The target was the bacterial mitomycin resistance protein: MQLANVGPATAGDLLLLGIRSLSELRGRDAFELYDALCRKTRERHDPCVIDVFLALVDHANGAPERPWWTYTAERKRLTARRAAGKPRR

The starting binder was this nanobody: DVQLVESGGGLVQPGGSLRLSCAASESIPSDWLMAWYRQGPGEQRELVAVILTEGYTFYADSVKGRFTISRDNAKNMVYLLMSNLRPEDTAVYYCNRGDERPWGQGTQVTVSS

The two are predicted to dock like this:
Amino acid sequence: MQLANVGPATAGDLLLLGIRSLSELRGRDAFELYDALCRKTRERHDPCVIDVFLALVDHANGAPERPWWTYTAERKRLTARRAAGKPRR
Amino acid sequence: DVQLVESGGGLVQPGGSLRLSCAASESIPSDWLMAWYRQGPGEQRELVAVILTEGYTFYADSVKGRFTISRDNAKNMVYLLMSNLRPEDTAVYYCNRGDERPWGQGTQVTVSS
């Protein structure tokens, strides 16, 4: 028996978002998925949830399945870019 | 139109085990989320377990550590292995893609001494 709910995000989170297949993630933005999840659950989730969504979206777009933690550096880079693009005031 | 038929339920003593089966009328696309739900007497239907792949699942807290969802795409089957069953697990169990109509007949699991 494995601890399948261990980790930043689970398959149940996809159902909460109304996602019922991997192919529905093609072209989606992992940050938009994260924001939607936070709104749906009314709580702020661990940023590593974004890493899971990056991995799932990448896989849905055709990349091989990779562990979510291999996306942490990309998530941090993208987070910095998104912050830099915001209005200064 | 994929039809899903549940089976494998029955009467079992507390602490016992059962394996539920969900047979599909056609191939289940390997990228579909598949789920088990249950509805106890006088209760609303609740999500029990979800699987996309063996490495990406979800379990309700009440069954975590005791139930295992799996799929065999070659046989068009989804399974729910239930161990250490308790009276509160008594319910009709349903297999579904994710709260998508129509629901099957379900399979009754009764845990009683």
């Amino acid at each position: 028996m494995q601890l399948a709910n261990v980790g930043p995000a689970t398959a149940g989170d996809l159902l909460l978002l109304g996602i019922r297949s991997l192919s529905e993630l093609r072209g989606r933005d992992a940050f938009e998925l994260y924001d939607a999840l936070c709104r749906k659950t009314r709580e702020r989730h661990d940023p590593c949830v974004i890493d899971v969504f990056l991995a799932l979206v990448d896989h849905a777009n055709g990349a091989p399945e990779r562990p979510w933690w291999t996306y942490t550096a990309e998530r941090k880079r993208l987070t910095a870019r998104r912050a830099a693009g915001k209005p200064r005031r | 139109d994929v039809q899903l038929v549940e089976s494998g339920g029955g009467l079992v003593q507390p602490g016992g085990s059962l394996r539920l089966s969900c047979a599909a009328s056609e191939s289940i696309p390997s990228d579909w989320l598949m789920a088990w739900y249950r509805q106890g007497p006088g209760e609303q239907r609740e999500l029990v377990a979800v699987i996309l792949t063996e490495g990406y699942t979800f379990y309700a807290d009440s069954v975590k550590g005791r139930f295992t969802i799996s799929r065999d795409n070659a046989k068009n089957m989804v399974y729910l292995l239930m161990s250490n069953l308790r009276p509160e697990d008594t319910a009709v169990y349903y297999c579904n893609r994710g709260d998508e109509r129509p629901w099957g007949q379900g399979t009754q699991v009764t845990v009683s001494s």

The site combined a largely nonpolar helical patch, including the target's Ala11, Leu14, Val52 and Leu56, with its N-terminal loop and the stretch from Arg20 to Ser23. The binder's Tyr56 lay on the patch, Phe58 and Tyr59 met the loop, and Asp31, Leu33, Arg97 and Glu100 lined the stretch. Numbering is sequential along each chain, with no antibody scheme.

Every structure and binding verdict here was computed, not measured. Each round mutated the best design so far, which we'll call the template.

## Round 1

With Thr57→Ser + Tyr59→Trp, the binder was predicted to associate less readily than the template. Position 57 lost its backbone hydrogen bond to the target's Ala11. Tryptophan rested against the target's Asn5, but without tyrosine's backbone bond to it or its contact with Ala4.

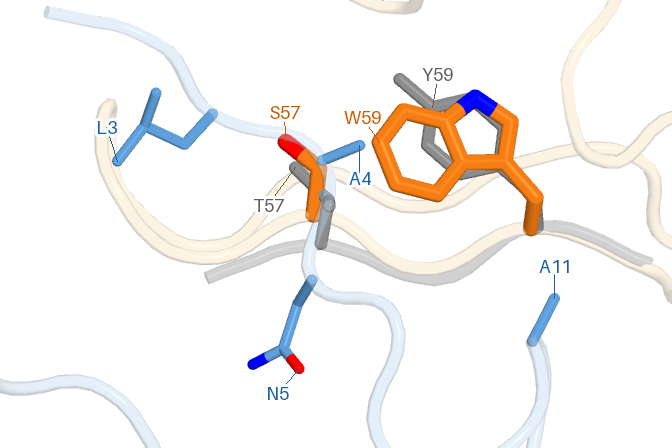
Thr57→Ser + Tyr59→Trp near the target's Ala4, Asn5 and Ala11, with old side chains gray, new ones orange and target residues blue. Only one of the repeated predictions is pictured each time, with dashes for its possible hydrogen bonds; the text follows the consensus of the predictions, so the two can differ.

## Round 2

Phe58→Leu + Arg97→Gln versus the template was a tie in predicted binding. The binder shifted, and position 58 traded the target's Asn5, Thr10 and Gly12 for Val6, Gly7 and Pro8. The binder's Asp31 lost its hydrogen bonds, perhaps offset by new packing elsewhere. The template stayed.

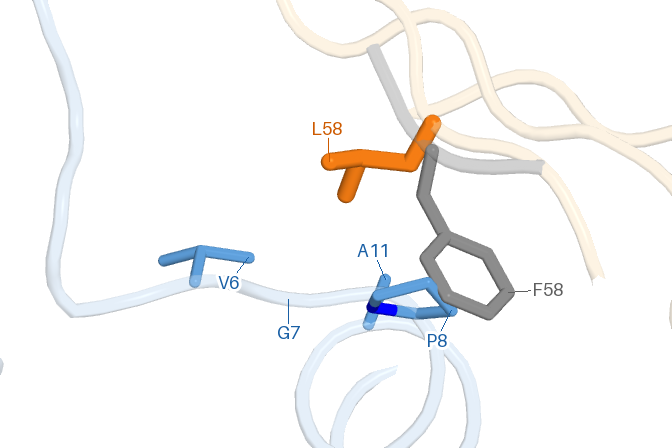
Phe58→Leu beside the target's Val6, Gly7 and Pro8.

## Round 3

Here was the call for Thr57→Asn + Phe58→Leu: predicted binding was flat, so the template stayed. Asn57 found no lasting partner, and the shift we just saw recurred. The shared leucine was therefore its likely cause.

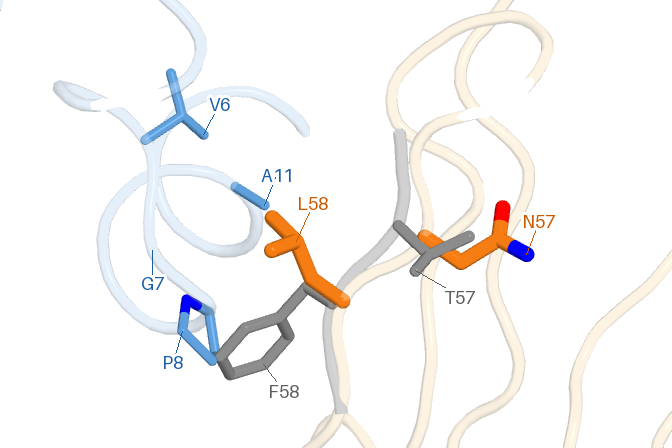
Thr57→Asn + Phe58→Leu near the target's Val6, Pro8 and Ala11.

## Round 4

The Tyr59→Leu + Gly98→Phe variant was expected to associate far less readily. No reliable pose emerged, so contacts cannot tell us why. Gly98 had lain close to the target's Leu15 and Arg20, where a ring may not fit.

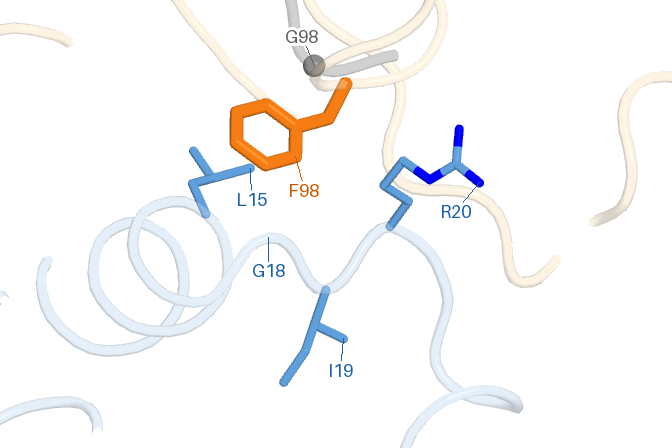
Gly98→Phe near the target's Leu15 and Arg20.

## Round 5

Asp31→Met + Tyr56→Met versus the template: a large predicted advantage to the template. Again the pose was uncertain. Aspartate had hydrogen-bonded to the target's Ser23 and tyrosine had covered the helical patch; flexible, nonpolar methionine probably imitated neither well.

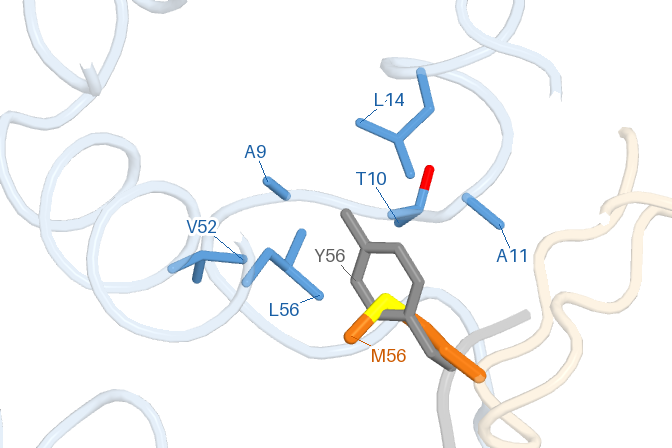
Tyr56→Met, overlaid on the earlier pose, by the target's Ala11, Leu14, Val52 and Leu56.

## Round 6

For Asp31→Gly + Tyr59→Phe, predicted binding was down. Glycine kept the backbone bond to the target's Leu22 but lost both bonds to Ser23. Phe59 slipped away from the N-terminal loop, so two separate attachments suffered.

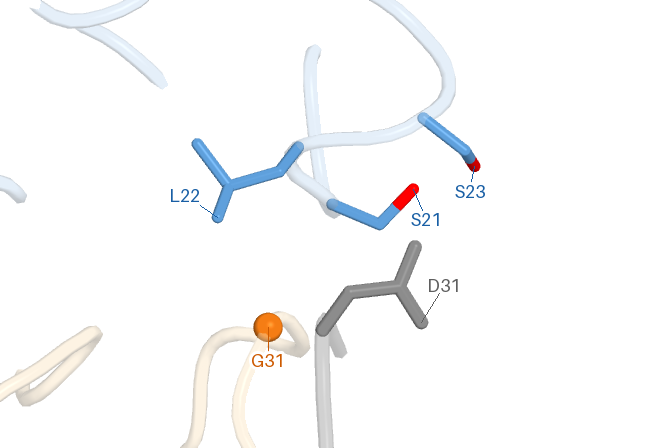
Asp31→Gly beside the target's Leu22 and Ser23.

## Round 7

Asp31→Glu + Val50→Leu was modelled as associating less readily. Glutamate preserved the charge yet lost the bonds to the target's Ser23, suggesting that length mattered. Position 50 moved from the target's Ala11 to Leu15, which the binder's Leu47 stopped touching.

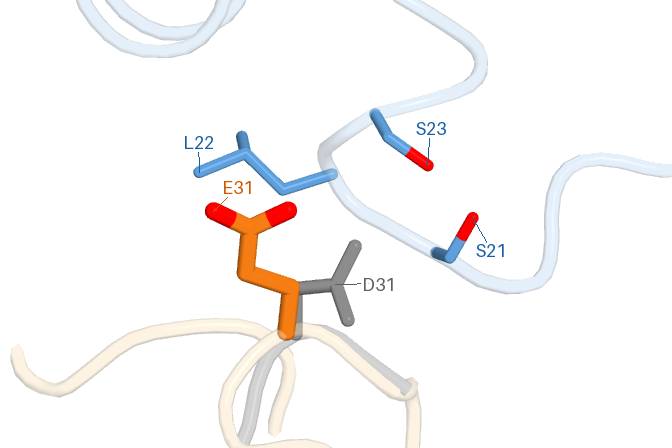
Asp31→Glu beside the target's Ser21, Leu22 and Ser23.

## Round 8

Glu54→Gln + Tyr56→Phe versus the template: predicted advantage to the variant, which became the new template. Phenylalanine kept tyrosine's packing on the target's Ala9, Thr10, Ala11, Leu14, Val52 and Leu56, while giving up a hydrogen bond to Thr10's backbone.

A plain ring may suit that greasy surface better, since burying a hydroxyl costs it its water. Position 54 had no stable contact before or after, but it shed a charge, so we cannot credit either mutation alone.

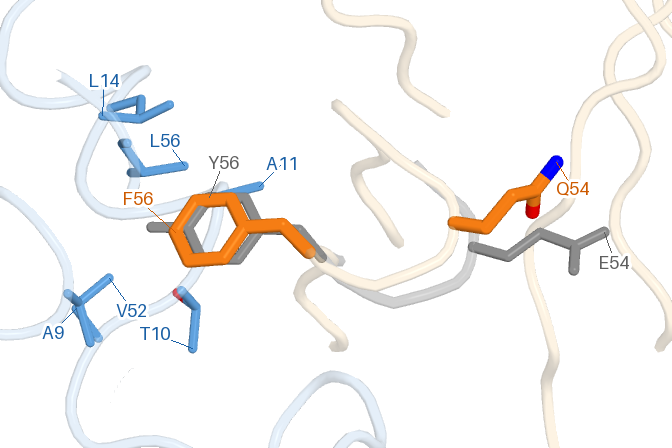
Glu54→Gln + Tyr56→Phe, with the target's Thr10, Ala11, Leu14, Val52 and Leu56.

## Round 9

The call for Trp32→Arg + Phe56→Asn was that predicted binding fell sharply. Small, polar asparagine touched only the target's Leu56, leaving most of the patch. Arg32 gained a backbone contact, hydrogen-bonding to the target's Arg20, but also brought two positive charges together.

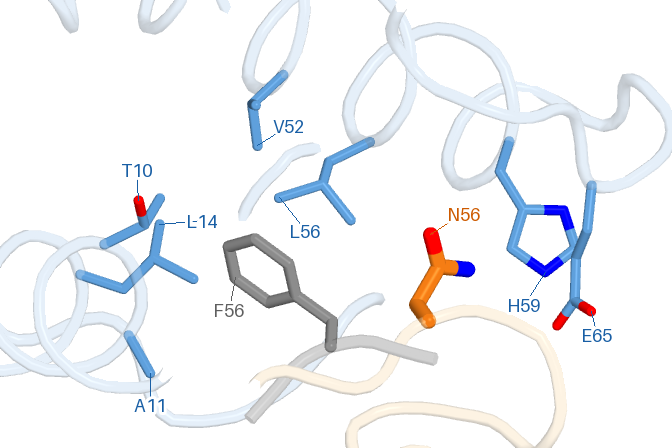
Phe56→Asn amid the target's Ala11, Leu14, Val52 and Leu56.

## Round 10

With Gly55→His + Arg97→Gln, the binder was predicted to associate more readily, and both mutations joined the template. Histidine packed against the target's Glu65, which glycine had only grazed. Glutamine kept arginine's packing on the target's Arg20 and the hydrogen bond to its backbone.

A neutral partner may sit more comfortably beside an arginine. But Gln97 had also appeared in round 2's tie, and its own contribution remained unclear.

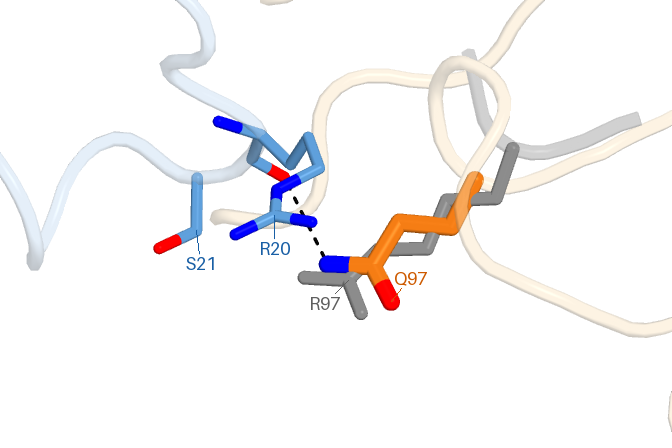
Arg97→Gln beside the target's Arg20 and Ser21.

## Round 11

Phe56→Gly + Thr57→Ser versus the template: a wide predicted margin for the template. Neither new residue held on to the target, and the binder moved. Losing both the ring and the neighboring backbone bond to the target's Ala11 probably unseated CDR2.

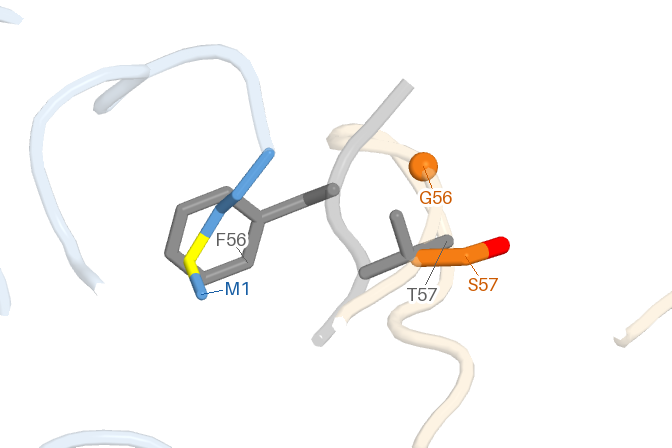
Phe56→Gly + Thr57→Ser, with the target's Met1.

## Round 12

For Asp31→Glu + Leu52→Ile, computed binding dropped steeply. This time glutamate did bond to the target's Ser23, but the pose shifted. Isoleucine added contact with the target's Leu56, while the binder's Phe56 left Ala9, Thr10 and Ala11. That displacement may have outweighed the gains.

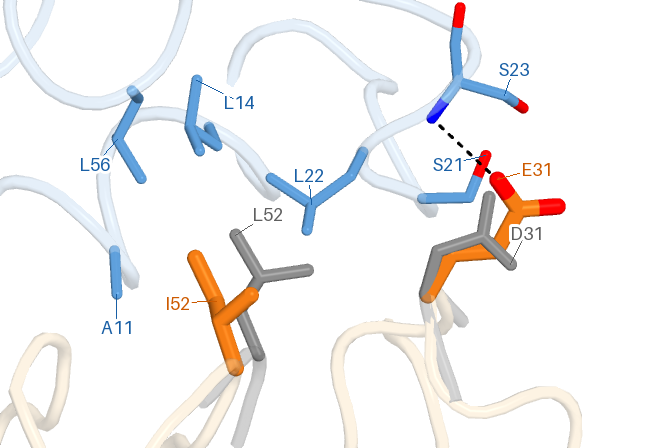
Asp31→Glu + Leu52→Ile near the target's Leu22, Ser23 and Leu56.

## Round 13

The Leu33→Ile + Phe56→Asn variant was expected to associate much less readily. In a shifted pose, isoleucine added the target's Leu15, Ile19 and Leu22 to its neighbors. Asparagine abandoned the patch for a hydrogen bond to the target's Glu65, apparently a poor exchange for the ring's packing.

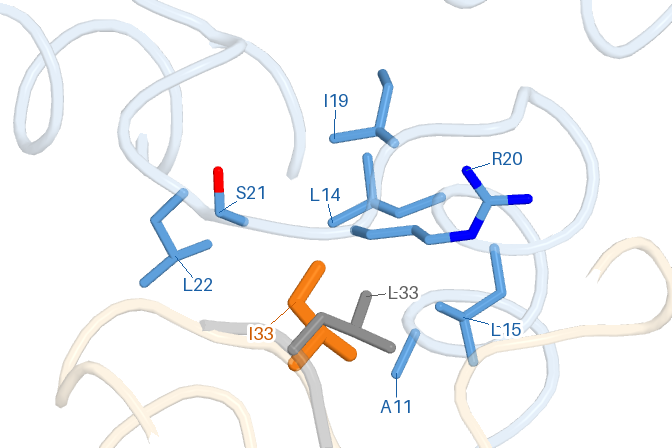
Leu33→Ile among the target's Leu14, Leu15, Ile19, Arg20 and Leu22.

## Round 14

Phe56→Gln + Gly98→Gln versus the template: a large modelled advantage to the template. Gln98 reached the target's Leu15 and Arg20, but Gln56 retained only Thr10, and the binder's Thr57 lost its backbone bond. A longer amide seemed no better a substitute for the ring.

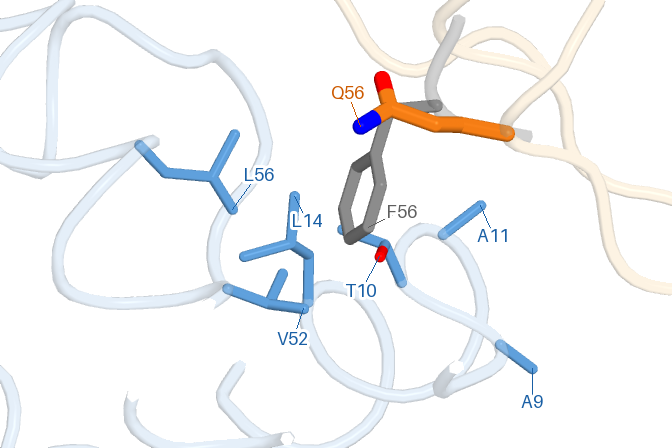
Phe56→Gln facing the target's Thr10, Ala11, Leu14 and Val52.

## Round 15

The call for Asp31→Ala + Thr53→Ser was a steep fall in predicted binding. With no trustworthy pose, we can only infer why. Alanine lacks the carboxylate that faced the target's Ser23, and serine lacks the methyl of a threonine that had both packed against and hydrogen-bonded to the target's Glu65.

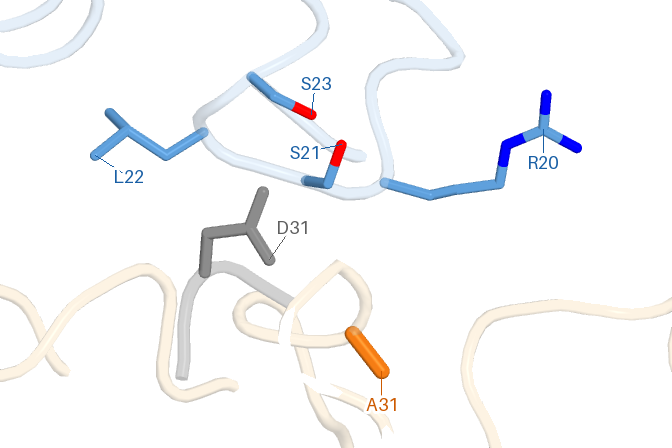
Asp31→Ala, overlaid on the earlier pose, beside the target's Leu22 and Ser23.

## Round 16

Leu33→Ile + Tyr59→Gly was predicted to associate far less readily. Isoleucine kept the backbone bond to the target's Arg20, but glycine let go of Ala4 and Asn5. The binder shifted, as with the earlier Ile33 variant, and its Thr53 lost the target's Glu65.

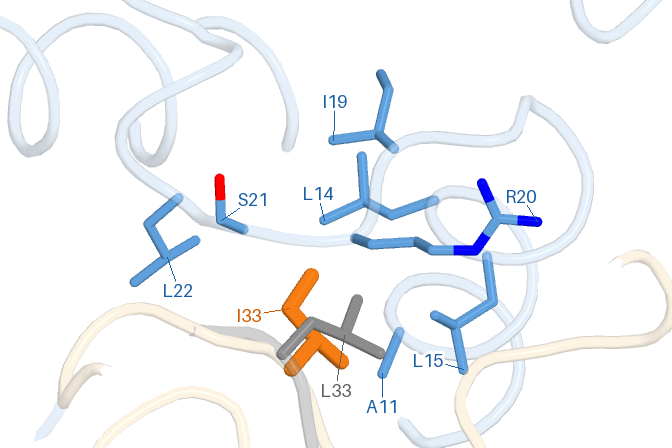
Leu33→Ile near the target's Leu14, Leu15, Arg20 and Ser21.

## Round 17

Tyr59→Phe + Glu100→Asp versus the template: predicted advantage to the template. Aspartate made a salt bridge with the target's Arg20, where glutamate had only packed. But Phe59 again disengaged, and the binder's Lys64 lost the target's Ala4 and Asn5. Tyrosine's hydroxyl may help position this corner indirectly.

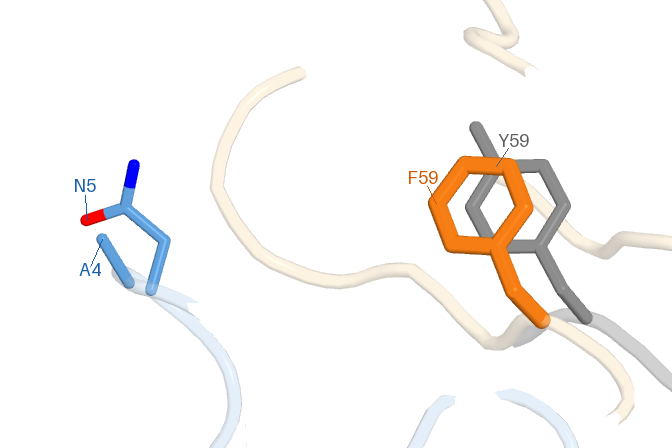
Tyr59→Phe near the target's Ala4 and Asn5.

## Round 18

For Thr57→Gly + Tyr59→Glu, expected binding was down. Glycine preserved the backbone bond to the target's Ala11. Glutamate merely brushed the target's Leu3 and Ala4, and the binder's Lys64 again lost its contacts, pointing to the N-terminal loop as the likelier trouble.

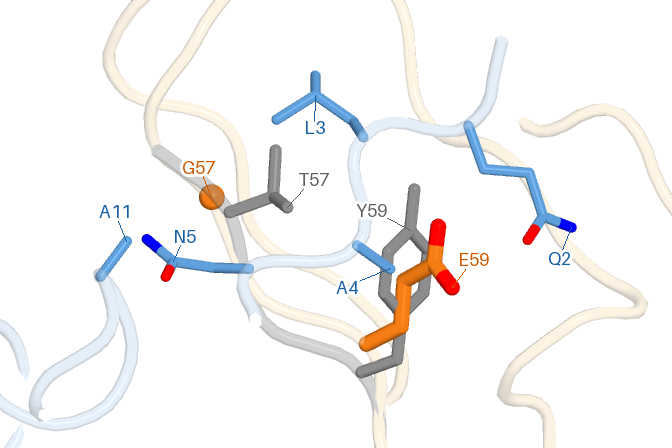
Thr57→Gly + Tyr59→Glu near the target's Leu3, Ala4, Asn5 and Ala11.

## What the target wants

The best design came from round 10 and carried Glu54→Gln + Gly55→His + Tyr56→Phe + Arg97→Gln. It had a confidently modelled interface and was predicted to bind far better than the start.

Its sequence was: DVQLVESGGGLVQPGGSLRLSCAASESIPSDWLMAWYRQGPGEQRELVAVILTQHFTFYADSVKGRFTISRDNAKNMVYLLMSNLRPEDTAVYYCNQGDERPWGQGTQVTVSS

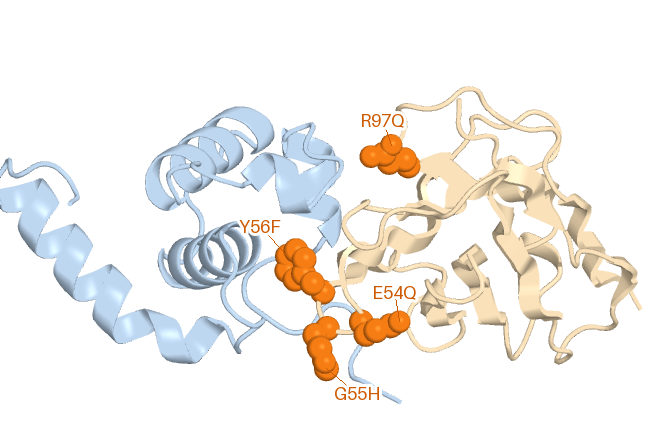
The final complex, with the target pale blue, the binder pale orange and the changed side chains as orange spheres.

Mutations always came in pairs, so these lessons are inferences. Above all, the predictions favor an aromatic ring at binder position 56, with phenylalanine in the best design, covering the target's Ala11, Leu14, Val52 and Leu56. Every variant without that ring fared far worse.

They also favor keeping the binder's Asp31 against the target's Leu22 and Ser23, and Tyr59 against Ala4 and Asn5; every replacement accompanied a predicted loss. The binder's Leu33 and Thr57 supply backbone bonds to the target's Arg20 and Ala11. More tentatively, the predictions favor Thr53 and His55 beside the target's Glu65, and neutral Gln97 beside its Arg20.

They argue against small or polar non-aromatic residues at 56, and possibly against branching at 33 or 52 and bulk at 98. A new hydrogen bond or salt bridge did not make up for loosening the main anchors.